The target is a bacterial HEPN domain-containing protein: MTKYVPSKIELNGALDHIYYEISQLAMTMVESKNPIINNALVESRLIHVRALLDFFQKTNRTRSKGVELDDVLSSDYGFPAQQVGIPSEYQERLNKDLAHLTYSRSRRLPSDKPWPHDQVIVPVLKHACHFADHLISSYLPQNCPEKLNEWKGLADR

The starting design is a 67-residue minibinder: FSFKFIVRQQIEFLESLLSELPSSEKEKRKALKKAIKKLKKLEKSNGSEKDLQEAIRIYSDVLDFVQ

Predicted complex (target, then binder):
Amino acid sequence: MTKYVPSKIELNGALDHIYYEISQLAMTMVESKNPIINNALVESRLIHVRALLDFFQKTNRTRSKGVELDDVLSSDYGFPAQQVGIPSEYQERLNKDLAHLTYSRSRRLPSDKPWPHDQVIVPVLKHACHFADHLISSYLPQNCPEKLNEWKGLADR
Amino acid sequence: FSFKFIVRQQIEFLESLLSELPSSEKEKRKALKKAIKKLKKLEKSNGSEKDLQEAIRIYSDVLDFVQ
Repeated sequence: MTKYVPSKIELNGALDHIYYEISQLAMTMVESKNPIINNALVESRLIHVRALLDFFQKTNRTRSKGVELDDVLSSDYGFPAQQVGIPSEYQERLNKDLAHLTYSRSRRLPSDKPWPHDQVIVPVLKHACHFADHLISSYLPQNCPEKLNEWKGLADR
Repeated sequence: FSFKFIVRQQIEFLESLLSELPSSEKEKRKALKKAIKKLKKLEKSNGSEKDLQEAIRIYSDVLDFVQ
């Protein structure tokens, strides 16, 4: 069995992508009067939610053919895997809806299946604030101090 | 919470759009500047659920207008 052990360069580089996911999730908290565009925004937000849920909640990397893949996990930074706190109803819908063909999912994420910001998006961003607090205190000073100012902006309450 | 972060991201995105708009787009630029000003004020609030919904409304309305 081959384990994936990220290098310091990989860990520090991935922080930019994690910050990007968090920022994009916040920036896509937007509604459009055009229903096609609004459905695309919903899809985009759900992709970001799913990516961040995987980052925060997975305890183990995905395996393929006896080899661990290169999943980025919050535990790589010493922040233990934890449930973010999204109601189970929405987590189940994320798992089901992400398994279907893209066209039918785009057409079936209308207003009759709402994804309320306060229950789905805000808890992820709140958890990201806790992760930022952890990075500032326990990872960044010794490993990547040049990113402190950026992550302090996220942690600032 | 994350309220200040959300509003800062909204402001940063709108400022990015403003910097890319030509000076000939006077009405779109005016709308962006107005929305940015409103969001900067809201950023300093207590961040209630009402404040979050207002931030989303301001942000969504200006993006609908400038698209």

The site combines target helix residues, including Y19, S23, A26, M27, L125 and L154, with loops at M29 to N34 and D156 to R157. The binder meets it with its N-terminus and its first and third helices. Every structure and outcome here is computed, not measured. Each mutant carries swaps in the binder and is compared with the baseline, the best design so far.

## Mutant 1

Q: Does K4->F + F5->W + S60->N weaken or strengthen the binder's predicted grip?

A: It weakens it, and no reliable pose emerges. In the baseline, binder K4 touches target R157, F5 nestles among target Y19, I22, S23, A26 and L154, and S60 hydrogen-bonds to target E31's backbone. Tryptophan may crowd the pocket, but no swap is isolated.

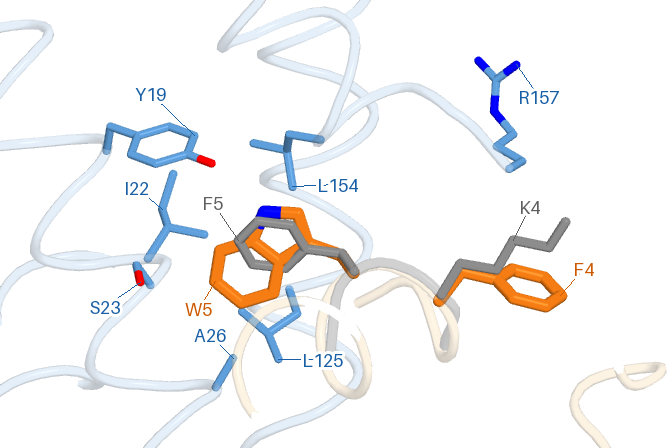
F5->W and K4->F laid onto the baseline pose near target Y19, A26, L154 and R157, with old side chains gray, new ones orange and target residues blue. In every panel, a dashed line is a polar contact in that particular model; only those that persist from model to model count as bonds in the text.

## Mutant 2

Q: Does Q10->N disrupt the modelled association?

A: Yes, and the binder's placement becomes uncertain. Binder Q10 only grazes target M29, so its contacts do not explain why a shorter amide fares worse.

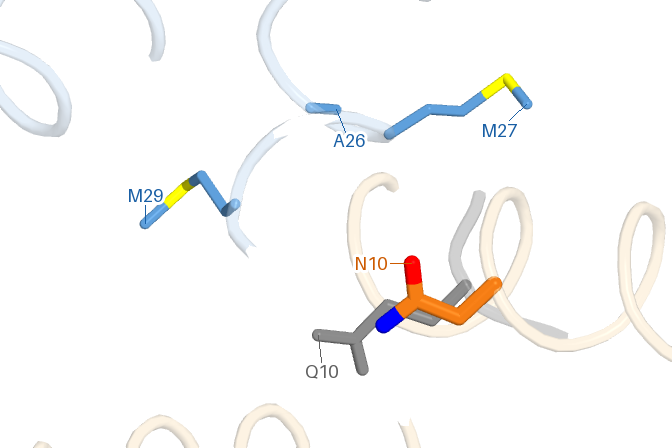
Q10->N beside target A26, M27 and M29.

## Mutant 3

Q: Is S2->D + K4->W + E49->Q predicted to enhance affinity, reduce it or be neutral?

A: To reduce it, with no dependable pose. Removing the charge of binder E49 near target D118 should ease repulsion, but the swaps at S2 and K4, which touch target L125 and R157, obscure any benefit.

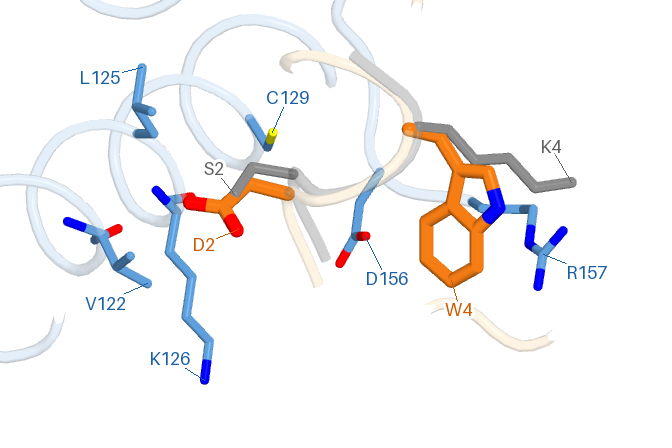
S2->D and K4->W near target L125, K126, D156 and R157.

## Mutant 4

Q: Does I6->V weaken or strengthen the computed association?

A: It strengthens it greatly, and becomes the baseline. Binder I6 lies against target M29 and L125, whereas V6 meets A26. Binder F1 now reaches target L125, and S2 hydrogen-bonds to the backbone of target L154 and D156. One carbon fewer probably lets this end seat better.

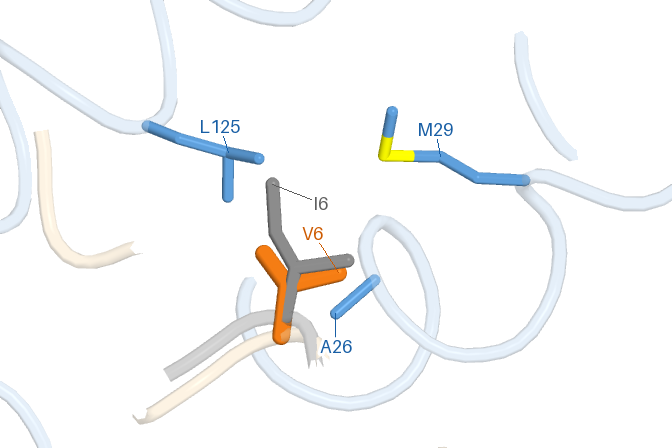
I6->V among target A26, M29 and L125.

## Mutant 5

Q: How does F1->E affect predicted affinity?

A: Affinity decreases. The ring of binder F1 covers target V122, L125 and K126, while glutamate abandons them for target D156, another acid. Uncovering that largely nonpolar patch is a likely cost.

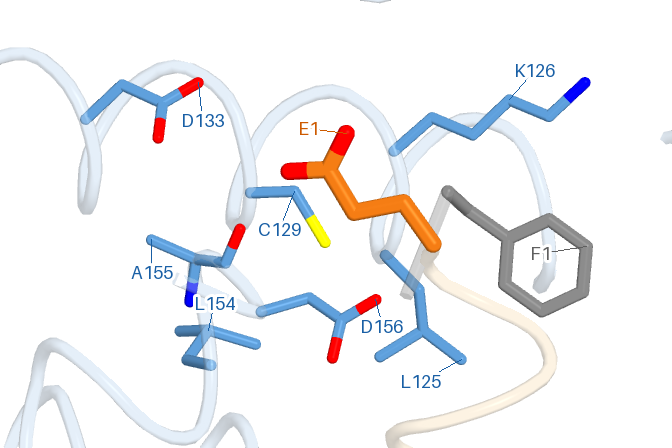
F1->E with target L125, K126 and D156.

## Mutant 6

Q: Does F1->H + E49->P + S60->L loosen or tighten the predicted grip?

A: It loosens it sharply, leaving no trustworthy pose. Histidine is more polar than the ring it replaces, proline can break the binder's third helix, and leucine lacks the hydroxyl that S60 offers target E31. Any could contribute.

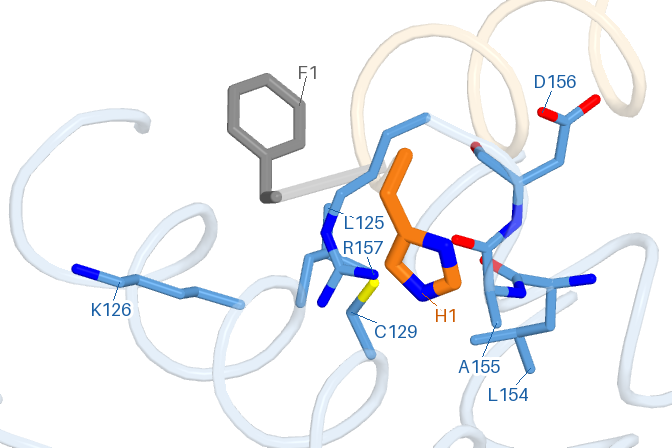
F1->H overlaid on the baseline pose near target L125, K126 and C129.

## Mutant 7

Q: Is the modelled association disrupted by S60->K?

A: Yes, severely, and the pose is unresolved. Lysine might seem a natural partner for target E31, but binder S60 bonds to that residue's backbone. The spot probably needs a small hydrogen-bonding side chain more than an opposite charge.

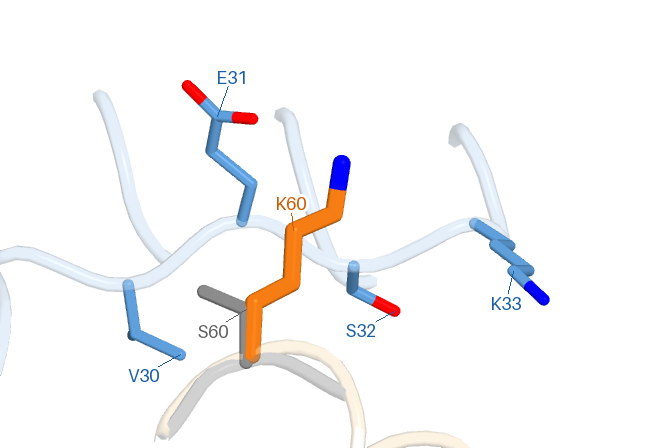
S60->K placed on the baseline pose beside target V30 to K33.

## Mutant 8

Q: For predicted affinity, is F1->W enhancing, reducing or neutral?

A: Reducing. Tryptophan keeps target V122 and K126 but loses L125, whose backbone binder S2 now bonds to in place of target L154 and D156. The double ring seems to fit less well.

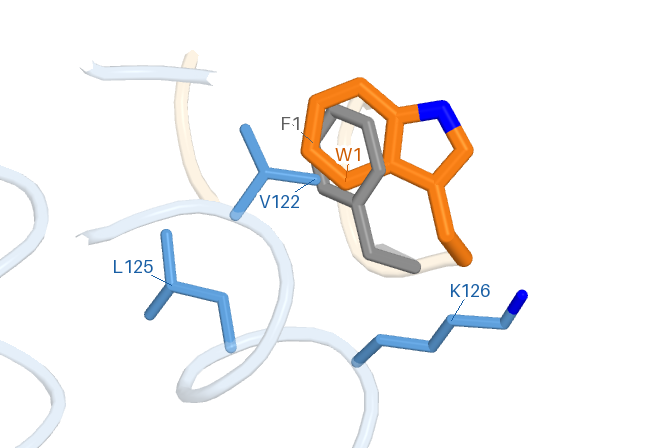
F1->W against target V122, L125 and K126.

## Mutant 9

Q: Does K4->E + F5->Y + E49->K strengthen or weaken the computed association?

A: It weakens it greatly, with no convincing pose. Binder K4 hydrogen-bonds to target R157's backbone, which a charged glutamate cannot copy, and tyrosine adds a hydroxyl to the mostly nonpolar pocket. The blame cannot be apportioned.

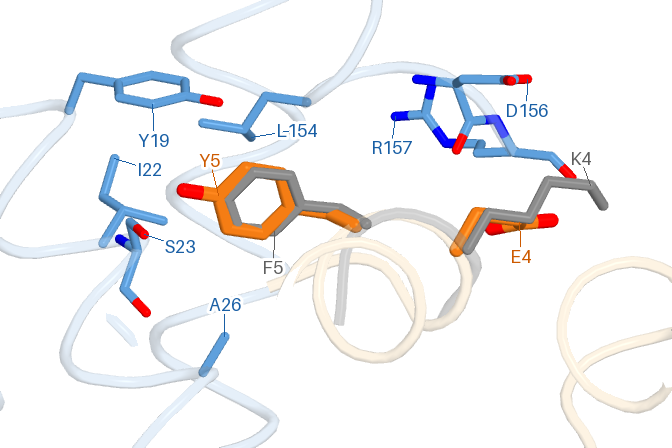
F5->Y and K4->E superimposed on the baseline pose near target Y19, I22, L154 and R157.

## Mutant 10

Q: What does Y59->S do to predicted affinity?

A: Affinity increases, and the swap joins the baseline. Binder Y59 contacts target M27 and V30 and bonds to M27's backbone, while serine merely brushes V30. Yet binder Q10 gains hydrogen bonds to the backbone of target A26 and M29, and binder E12 reaches target M27. Removing the ring may let the first helix settle closer.

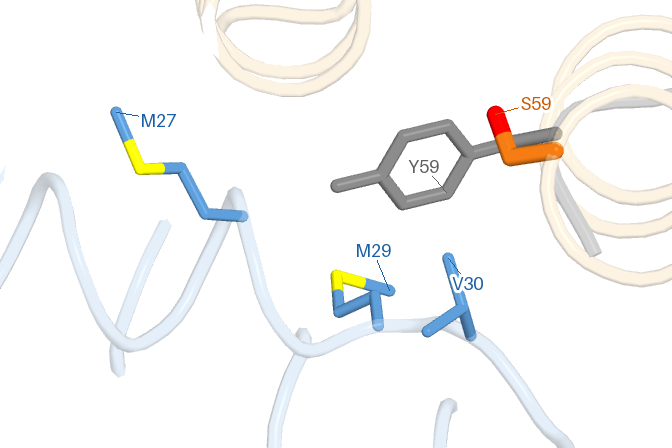
Y59->S near target M27, M29 and V30.

## Mutant 11

Q: Does S2->G weaken or strengthen the predicted grip?

A: Neither, so the baseline keeps serine. Glycine gives up the bonds to target L154 and D156, while binder K4 gains contact with target D156 and V6 with target M29. Those bonds appear dispensable, or are compensated.

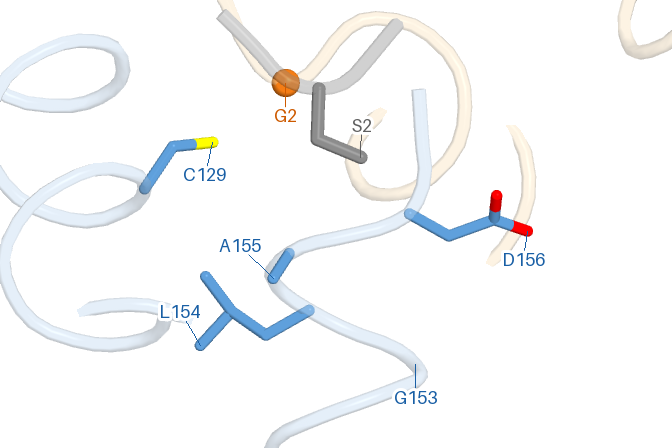
S2->G near target C129, L154 and D156.

## Mutant 12

Q: Does F1->I + K4->T + Q10->L disrupt the modelled association?

A: Yes, badly, and no pose is credible. The binder loses its ring over target L125, its long side chain by target R157 and the amide that bonds to target A26 and M29. Their separate costs are unknown.

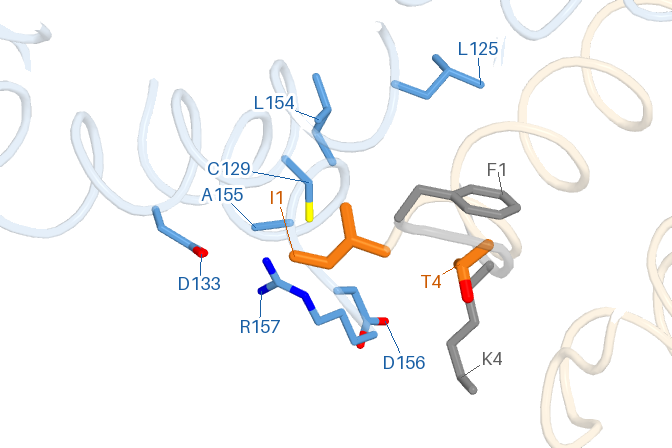
F1->I and K4->T laid over the baseline pose near target L125, C129 and R157.

## Mutant 13

Q: Would you expect F1->I + K4->Y + D64->E to enhance affinity, reduce it or be neutral?

A: It is predicted to reduce it greatly. Binder Y4 hydrogen-bonds to target R157, and E64 retains the bonds to target S32 and K33, though with less packing. Binder I1, however, leaves target V122, L125 and K126, a plausible but unisolated cause.

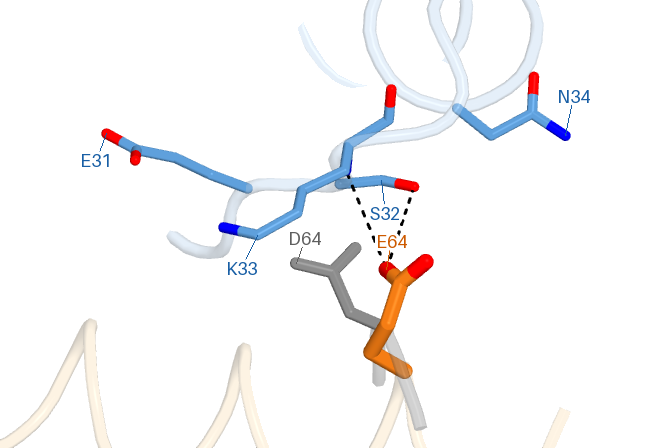
D64->E beside target S32 and K33.

## Mutant 14

Q: Is the computed association weaker or stronger with F5->M?

A: Much weaker. Methionine keeps target I22 and L154 and adds C129, but loses Y19, S23 and A26. Binder F1 also slips off its patch. A flat, rigid ring at position 5 apparently anchors the whole N-terminus.

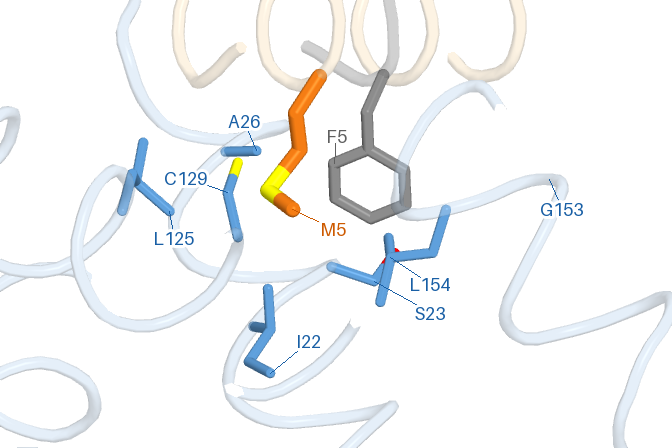
F5->M among target I22, A26, C129 and L154.

## Mutant 15

Q: What is the predicted effect of D64->W on affinity?

A: Affinity falls steeply. Binder D64 hydrogen-bonds to target S32 and the backbone of K33. Tryptophan rests against target K33 and N34 without either bond, suggesting that bulk cannot replace an acceptor at this polar loop.

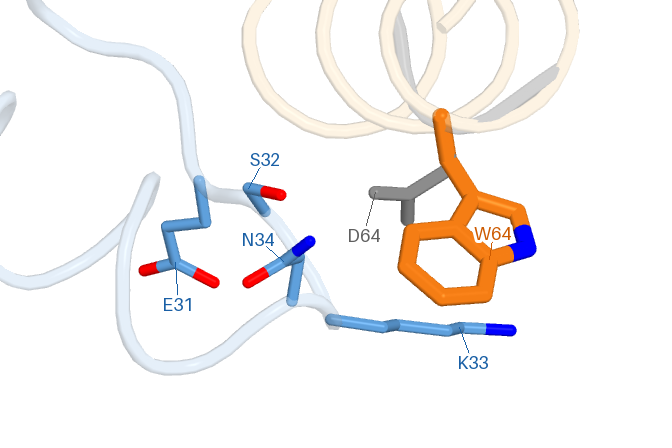
D64->W along target E31 to N34.

## Mutant 16

Q: Does S2->D tighten or loosen the modelled grip?

A: It loosens it drastically. Aspartate loses the bonds to target L154 and D156 and only skims that stretch. Glycine loses them harmlessly, so the likelier trouble is extra size or negative charge near backbone carbonyls and target D156.

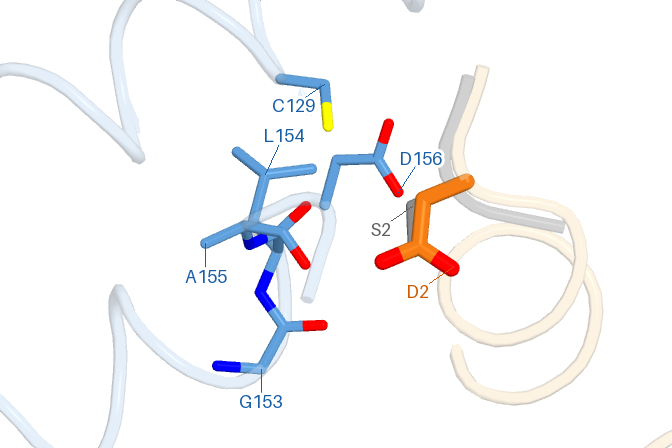
S2->D near target G153 to D156.

## Mutant 17

Q: Does F1->Y + E12->M + Q67->L disrupt the predicted association?

A: No, it promotes it, and all three swaps are kept. Binder Y1 preserves the contacts with target V122, L125 and K126, and M12 gives target M27 a nonpolar neighbor. Binder L67 forfeits glutamine's bond to target S32, while L63 gains contact with target V30. No swap can claim the gain alone.

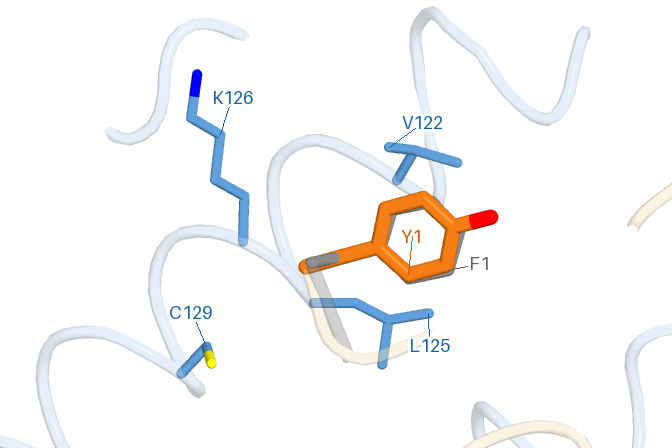
F1->Y against target V122, L125 and K126.

## What the target wants

The best design carries F1->Y + I6->V + E12->M + Y59->S + Q67->L, and is predicted to bind far better than the start, with a confident interface: YSFKFVVRQQIMFLESLLSELPSSEKEKRKALKKAIKKLKKLEKSNGSEKDLQEAIRISSDVLDFVL

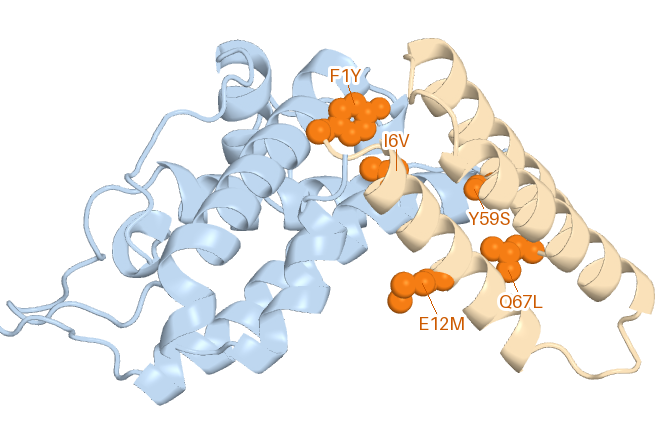
The final complex, with the target pale blue, the binder pale orange and side chains that differ from the start as orange spheres.

The predictions favor a single aromatic ring, phenylalanine or tyrosine, at binder position 1 over target V122, L125 and K126, and phenylalanine at 5 in the pocket between target Y19 and L154. They favor small residues nearby: serine or glycine at 2 and valine at 6. Serine is preferred to tyrosine at 59.

On the polar side, they favor glutamine at 10, serine at 60 and aspartate at 64, all bonding to the target's M29 to K33 loop. Binder R8 pairs with target D156, Q9 bonds to target S23, and F13 and L52 cover target M27 and M29, though none of these is varied. Binder K4 is changed only alongside other swaps, so its importance remains open.

The predictions disfavor an acid at binder position 1 or 2, tryptophan at 1 or 64, methionine at 5, asparagine at 10 and lysine at 60.